# Designing a minibinder for a DUF2384 domain-containing protein

The target is a DUF2384 domain-containing protein from *Chitinophaga barathri*.

Target sequence: MQQYKEEKDYSFNTVEAILRFQRLNFLQKIAVIRKGVTKEQLKQFKTAAGLDYPTIARLMSITPRYLHMKKSNDRFRQAMSDSIISIIDLYGFGYDHFNDPPFFNKWIKIGSPEKKYIPPIDYCDTMVGREEVKREIINIAYEKLSLPK

Starting binder: QYDFTPQELAALAHMIKFLREYKKKKDDKSADEVFKEFVKSFEKDTGEKLNPEDYKLAKKLFKKALKRIRQ

Predicted complex (target, then binder):
């Protein structure tokens, strides 16, 4: 009898799926990373988040050609899977705390009109940048609490 | 506000969700009473207590947000 049940591949095809993933404990997320993310899982996230492959490639620090060569069931190596899962987790964090997925999808690409920031997504290819984007998400969400809607 | 520690960010994240739900209520509890409910909710969810510095900062930010919600 197995002590640990084999994990089915998580779906990332909807905002709700991304939110469910964000709520997993760290051991569950590590298991997904170590198993390796499939190109199909990445495609699901890309579509749900409204991203394109050049942007995904930039976030993963790889070429778009590398992504195109992968087949649907191919798994990314652990370092790449960690990068993918870190980005998905950040999106889940943003969806959760903004409570407005279309607004988050727009905001991460263009930032705030009142501020002279590089678009937040342009920082998301690094761990340090993703942590800064989480801080920005929290600050904006806190400020929005006082708004009527 | 970009300089929050990880513990401060965790408290703020919980506060945002707590106040979002609280915003749906109409009650007349004092800000101190509602803040104590927040602290209990945070400690139950995380299993850790806020240190005195984080408690003081959290209280200030919580009361500011609550006052604006009630306007």
């Amino acid at each position: 009898m197995q002590q640990y049940k084999e994990e089915k591949d998580y779906s990332f095809n909807t905002v709700e799926a991304i939110l469910r993933f964000q709520r997993l404990n760290f051991l569950q997320k590590i298991a997904v990373i170590r198993k390796g993310v499939t190109k199909e899982q990445l495609k699901q996230f890309k579509t749900a988040a409204g991203l394109d492959y050049p942007t995904i490639a930039r976030l993963m620090s790889i070429t778009p050609r590398y992504l195109h060569m992968k087949k649907s069931n191919d798994r990314f190596r652990q370092a790449m899977s960690d990068s993918i899962i870190s980005i998905i987790d950040l999106y889940g964090f943003g969806y959760d705390h903004f409570n407005d997925p279309p607004f988050f999808n727009k905001w991460i690409k263009i930032g705030s009109p009142e501020k002279k920031y590089i678009p937040p997504i342009d920082y998301c290819d690094t761990m340090v940048g993703r942590e800064e984007v989480k801080r920005e998400i929290i600050n904006i969400a806190y400020e929005k609490l006082s708004l009527p809607k | 506000q970009y300089d929050f520690t990880p513990q401060e960010l965790a408290a703020l994240a919980h506060m945002i969700k707590f106040l979002r739900e609280y915003k749906k209520k109409k009650d007349d509890k004092s800000a101190d009473e509602v803040f104590k409910e927040f602290v209990k909710s945070f400690e139950k969810d995380t299993g850790e207590k806020l240190n005195p510095e984080d408690y003081k900062l959290a209280k200030k930010l919580f009361k500011k947000a609550l006052k604006r919600i009630r306007q």

Every structure and binding outcome described here is computed; none has been measured.

## A13Y

Ala13, on the binder's first helix, rests against the target's His97. Replacing it with tyrosine is predicted to be harmful, and the starting sequence remains the working design. The mutant cannot be placed reliably on the target, probably because a phenol ring needs far more room than the methyl it replaces.

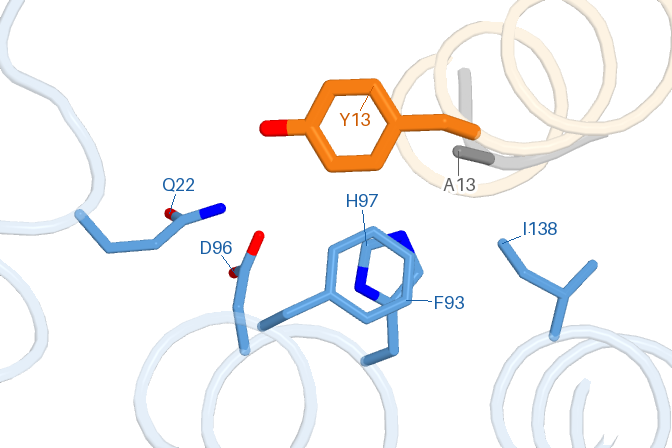
A13Y near target Phe93, Asp96, His97 and Ile138, with the old side chain in gray, the new one in orange and target residues in blue. Throughout, dashed lines are the polar contacts of just the one model drawn; a bond that most other predictions lack is treated as absent in the text.

## L19E

Further along helix 1, the binder's Leu19 makes a hydrophobic contact with target Leu145. The glutamate mutant underperforms in silico and is dropped. Its binding mode is uncertain, but a carboxylate pressed against a leucine would give up water without gaining a polar partner.

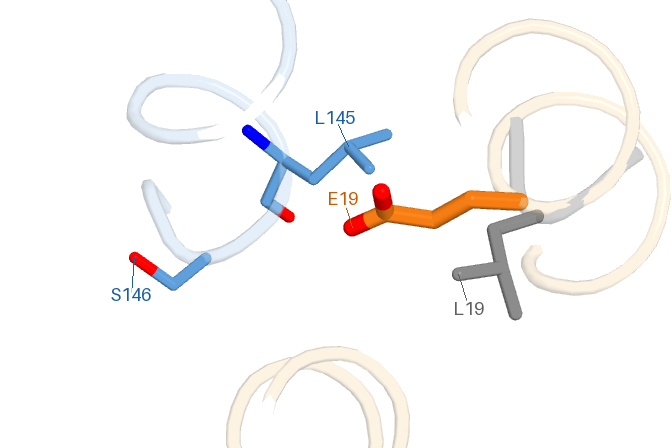
L19E overlaid on the working design's pose, beside target Leu145 and Ser146.

## R20T

The binder's Arg20 hydrogen-bonds to the backbone of target His97 and lies against Asn99. With threonine here, the design is expected to be a weaker binder, so arginine stays. No dependable pose emerges; threonine is probably too short to reach that backbone.

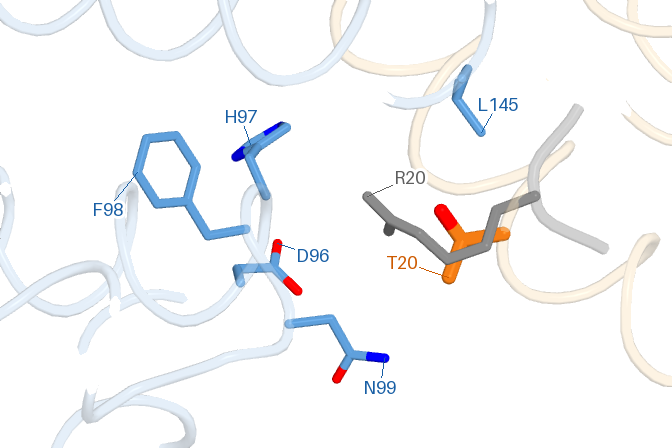
R20T with target Asp96, His97, Phe98, Asn99 and Leu145.

## L61V

On binder helix 3, Leu61 leans on target Tyr142 and hydrogen-bonds to it through its own backbone. Valine is predicted to be harmful and is not kept. The model no longer settles on a complex. Valine has the same backbone groups, so its shorter reach or poorer fit to a helix is the likelier cause.

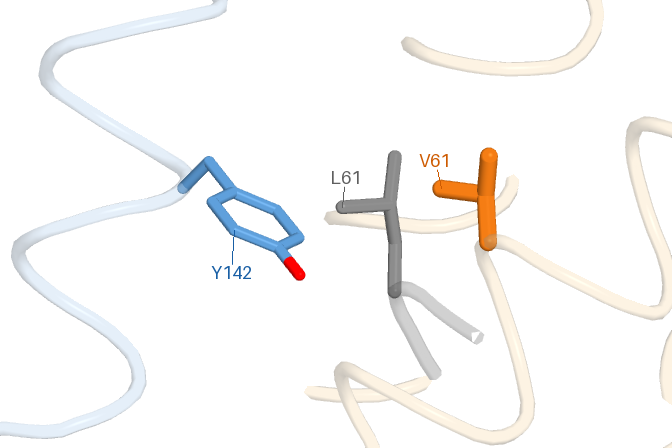
L61V next to target Tyr142.

## I16F + R68L

The binder's Ile16 nestles among target Ile138, Ala141 and Tyr142, while its Arg68, on helix 3, touches Ser146. Together the mutations underperform in silico, and both are discarded. Without a trustworthy pose, I cannot apportion the loss: phenylalanine may crowd an enclosed site, and leucine removes a long, charged side chain.

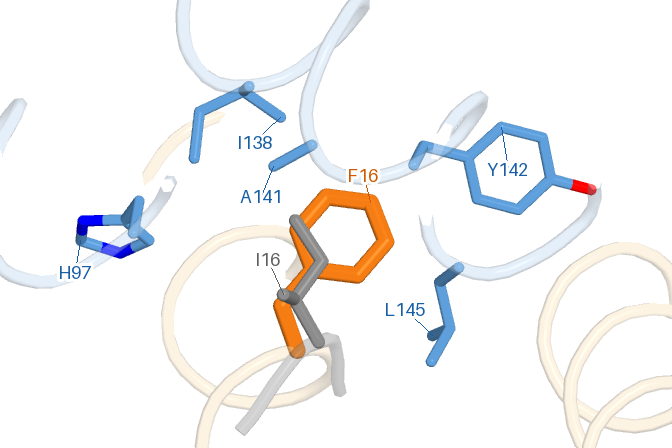
I16F, from I16F + R68L, among target His97, Ile138, Ala141, Tyr142 and Leu145.

## F4Y

Phe4, in the binder's N-terminal loop, only grazes target Arg135 and Asn139. The tyrosine mutant is expected to be a stronger binder and becomes the working design. Tyr4 forms a hydrogen bond to Asn139. The added hydroxyl presumably turns a glancing contact into a specific one while preserving the ring.

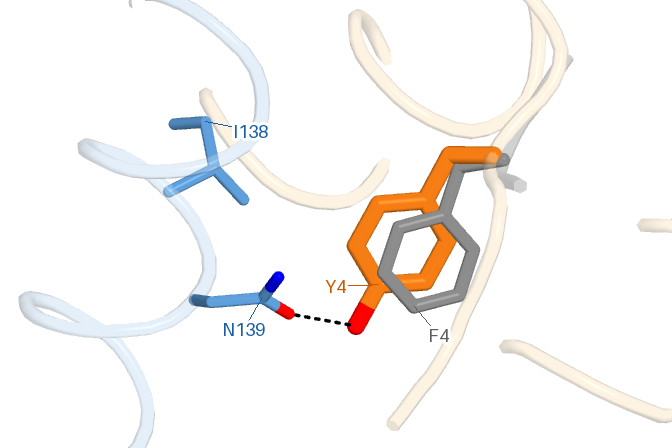
F4Y beside target Ile138 and Asn139.

## R68F

In the new working design, binder Arg68 forms a salt bridge with target Glu143 and still touches Ser146. Phenylalanine is predicted to be very harmful and is rejected. The binder's placement becomes unreliable. A rigid, nonpolar ring is probably a poor substitute for a flexible hydrogen-bond donor in these polar surroundings, and the same loss of polarity may have contributed with R68L.

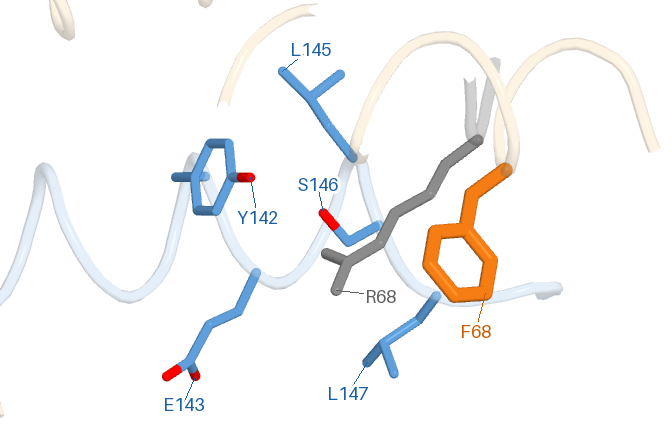
R68F with target Tyr142, Glu143, Leu145, Ser146 and Leu147.

## K64S

The binder's Lys64, also on helix 3, just brushes target Tyr142. Serine is predicted to be harmless but brings no gain, so the working design keeps lysine. Ser64 makes the same marginal contact, suggesting that little depends on length or charge here.

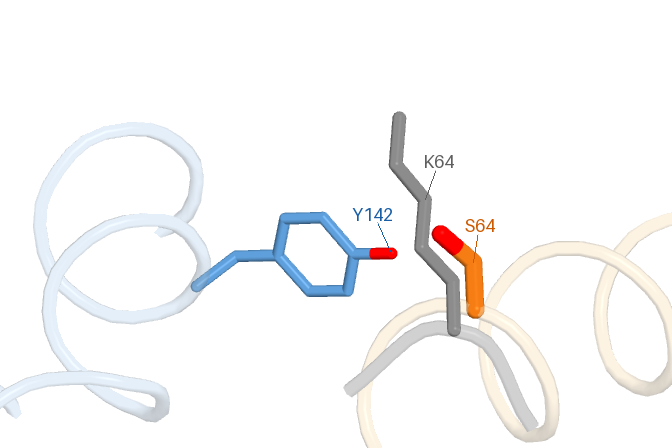
K64S near target Tyr142.

## K23V

Lys23, on binder helix 1, donates a hydrogen bond to the backbone of target Leu145. In silico, the valine mutant performs about as well as the working design and does not replace it. Val23 has no persistent contact with the target, while the backbone of binder Tyr2 gains a hydrogen bond to target Arg135. Either the new bond compensates, or the lysine's was worth little.

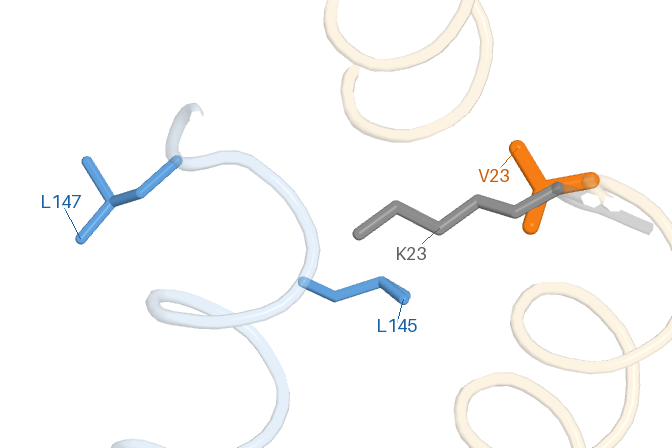
K23V with target Leu145 and Leu147.

## L19F

This mutation puts an aromatic ring where binder Leu19 meets target Leu145. It is predicted to be neutral, and leucine is retained. Phe19 keeps that contact; elsewhere, binder Leu12 gains contact with target Tyr142, and binder Lys17 loses its packing against target Asp96. Read alongside L19E, this suggests that hydrophobicity matters more than exact shape at position 19.

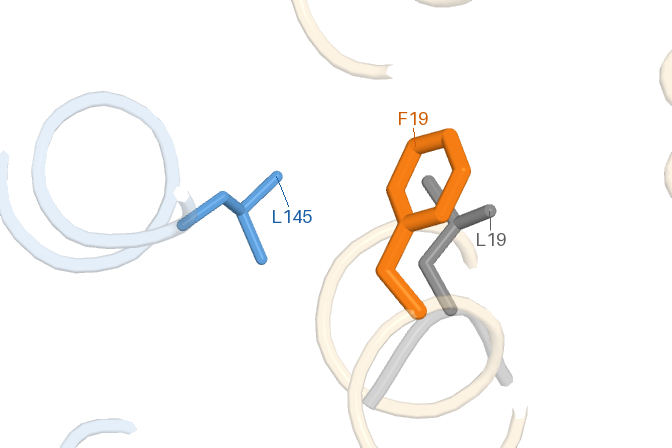
L19F beside target Leu145.

## R20S

In the working design, binder Arg20 hydrogen-bonds to the backbone of target Asp96 and rests on Asn99. Serine underperforms in silico and is set aside. The pose is too uncertain to read, but as with threonine, a hydroxyl so close to the helix probably falls short of the target backbone.

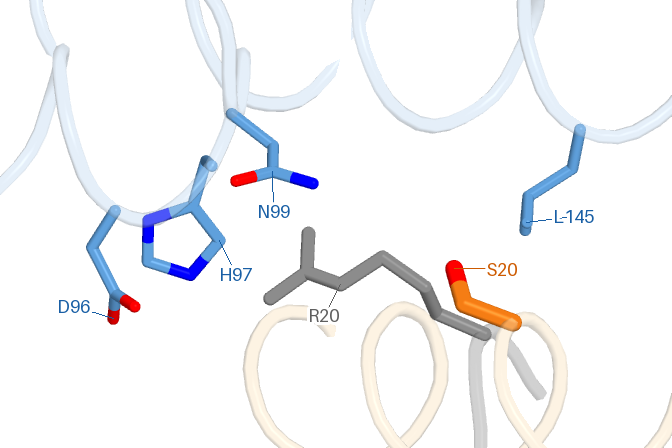
R20S with target Asp96, His97, Asn99 and Leu145.

## L12Y

Leu12, on binder helix 1, sits against target Ile138. The tyrosine mutant is expected to be a much weaker binder, so leucine stays. No convincing complex is found. A larger, stiffer side chain with a polar tip may not fit where the aliphatic side chains meet.

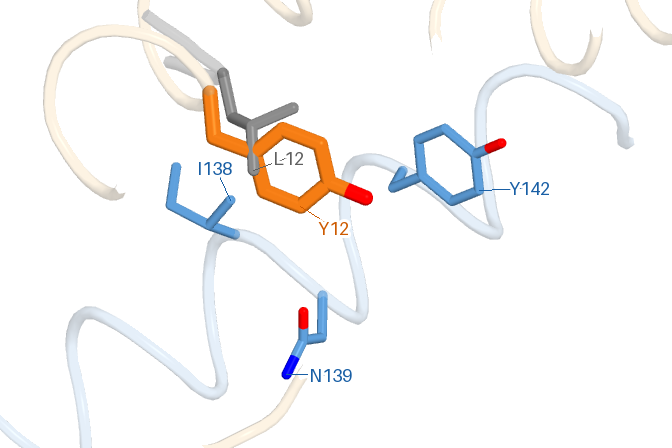
L12Y near target Ile138, Asn139 and Tyr142.

## R20K

Lysine preserves the positive charge of binder Arg20, which contacts the target's Asp96 backbone and Asn99. The mutant underperforms badly in silico and is not adopted. It has no well-defined pose. Charge and length alone appear insufficient, so the geometry of the terminal group may matter: arginine offers planar NH donors that lysine's amine cannot reproduce.

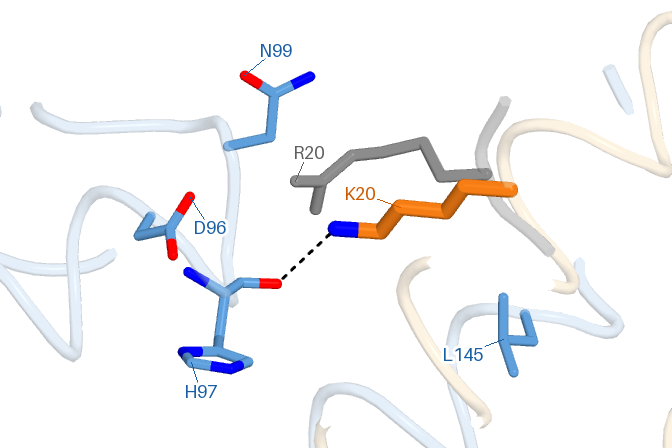
R20K with target Asp96, His97, Asn99 and Leu145.

## A13S

Serine adds a hydroxyl to binder Ala13, whose methyl touches target His97. This is predicted to be very helpful, and the mutant, which also carries F4Y, becomes the working design. Ser13 stays against His97 and now hydrogen-bonds to it. Tyrosine also offered a hydroxyl here, but serine supplies one with almost no extra bulk, which likely explains the difference.

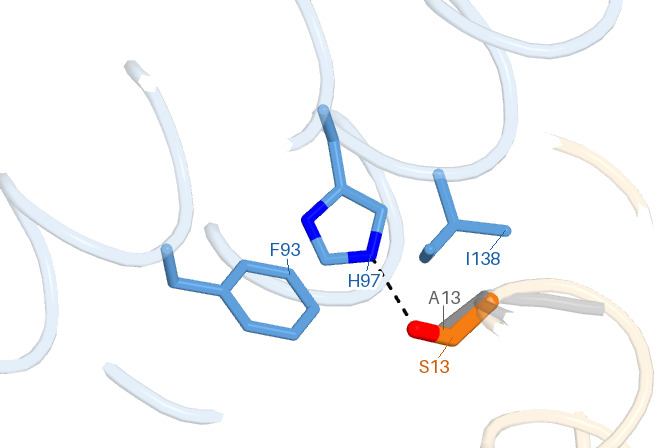
A13S among target Phe93, His97 and Ile138.

## I16Y + K17T

Binder Ile16 now contacts target Ile138, Ala141, Tyr142 and Leu145, and the neighboring Lys17 forms a salt bridge with target Asp96. A much weaker binder is expected from this pair, and neither mutation is kept. The docking is unreliable. Tyrosine may overfill the site, as phenylalanine may have done, and threonine cannot make the salt bridge; either could account for the loss.

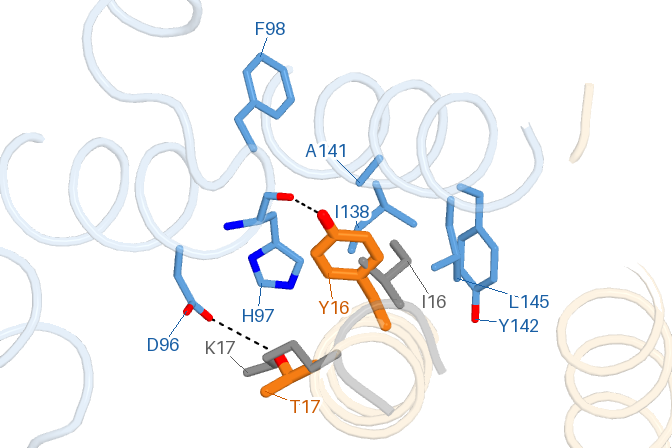
I16Y + K17T with target Asp96, His97, Ile138, Ala141, Tyr142 and Leu145.

## I16V + R20Q

Binder Ile16 occupies the same hydrophobic patch, while Arg20 hydrogen-bonds to the backbones of target Asp96 and His97 and touches Asn99. The double mutant outperforms the working design in silico and takes its place.

Val16 contacts His97, Ala141, Tyr142 and Leu145. Gln20 keeps the bond to the His97 backbone and also lies against Leu145. Elsewhere, binder Leu12, Ser13 and Ala65 gain contacts with target Tyr142, Ile138 and Leu145, respectively. Binder Lys23 loses its bonds to the target's Leu145 and Leu147 backbones, and Arg68 loses its salt bridge with target Glu143.

The smaller side chains may let the binder seat more closely. Glutamine also has more reach than serine or threonine and, unlike lysine, a planar donor group. Neither mutation is tested alone, however, so the credit belongs to the pair.

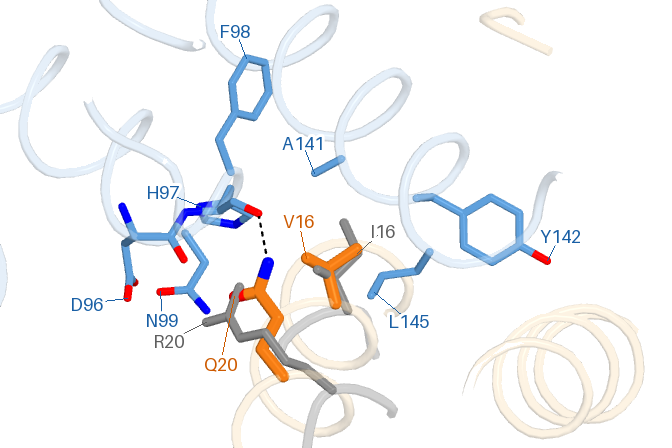
I16V + R20Q with target Asp96, His97, Asn99, Ala141, Tyr142 and Leu145.

## T46S + A65K

Thr46, on binder helix 2, makes no lasting contact with the target, whereas Ala65, on helix 3, lies against target Leu145 and Ser146. The combination is predicted to be harmful and is left behind.

Ser46 stays out of the interface. Lys65 touches Tyr142, Leu145 and Ser146, hydrogen-bonding to Ser146 and the Tyr142 backbone, and binder Lys23 regains its bond to the Leu145 backbone. But binder Val16 loses Leu145, and Arg68 loses its packing and backbone hydrogen bond with target Leu147. The lysine may be wedging the surfaces apart, though this mutant cannot exclude an effect of T46S.

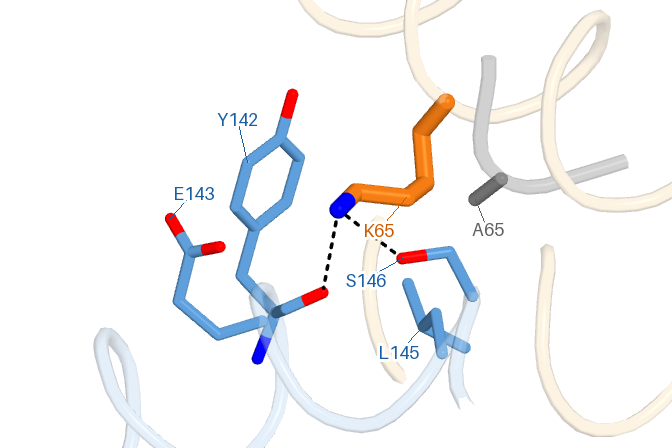
A65K, from T46S + A65K, with target Tyr142, Glu143, Leu145 and Ser146.

## A65K

Here only binder Ala65, against target Leu145 and Ser146, is changed. This mutant also underperforms in silico, so lysine is sufficient for a loss, and alanine stays.

Lys65 makes the same contacts as before and adds a salt bridge with target Glu143, while binder Lys23 bonds to the target's Leu145 and Leu147 backbones. Meanwhile, binder Met15 loses target Tyr142, Val16 loses Leu145, and Arg68 loses its bond to the Leu147 backbone. The new polar contacts apparently do not repay the disturbed packing.

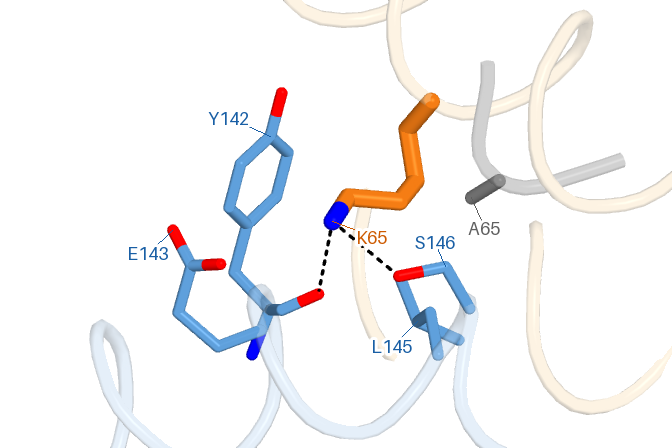
A65K with target Tyr142, Glu143, Leu145 and Ser146.

## The final design

The best design carries F4Y + A13S + I16V + R20Q. It is expected to be a much stronger binder than the starting sequence, and its interface is modelled with confidence.

Final binder: QYDYTPQELAALSHMVKFLQEYKKKKDDKSADEVFKEFVKSFEKDTGEKLNPEDYKLAKKLFKKALKRIRQ

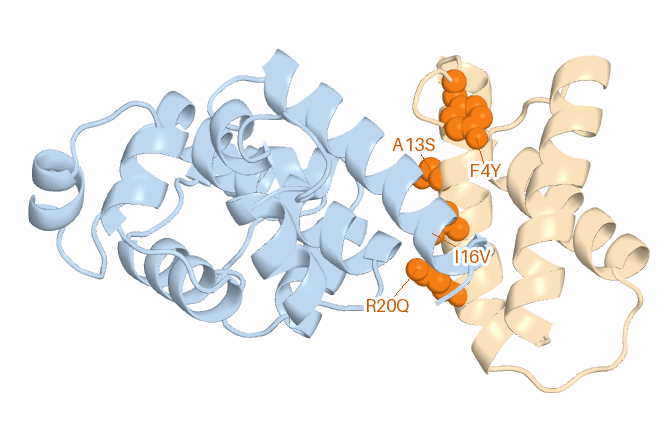
The final complex, with the target in pale blue, the binder in pale orange and side chains that differ from the start as orange spheres.

## What this target wants from a binder

The predictions favor close hydrophobic packing along the target helix that carries Ile138, Ala141, Tyr142 and Leu145. Binder Leu9, Leu12, Met15, Val16 and Leu19 supply it from helix 1, and Leu61 and Ala65 from helix 3. Leucine is preferred to tyrosine at 12 and to valine at 61. Position 19 accepts leucine or phenylalanine, but not glutamate. Position 16 seems to suit a compact aliphatic residue, although every mutation there had a partner.

Around target Asp96 and His97, the models favor precisely placed polar groups. Serine at binder position 13 gives the largest gain from a single mutation, and Lys17 maintains a salt bridge with Asp96. Position 20 appears to need a long side chain with a planar donor for the target backbone: arginine, or glutamine alongside Val16, rather than serine, threonine or lysine.

At the edges, binder Arg68 is favored over phenylalanine and ends up against target Leu145 through Pro148. Tyrosine is favored at binder position 4, although its bond to target Asn139 is not among the final contacts, where binder Tyr2 touches that residue. Binder positions 23 and 64 tolerate the substitutions tried.

Above all, the predictions argue against adding bulk where the surfaces already meet, as with tyrosine at 12 or 13 or lysine at 65, even when the new side chain brings hydrogen bonds of its own.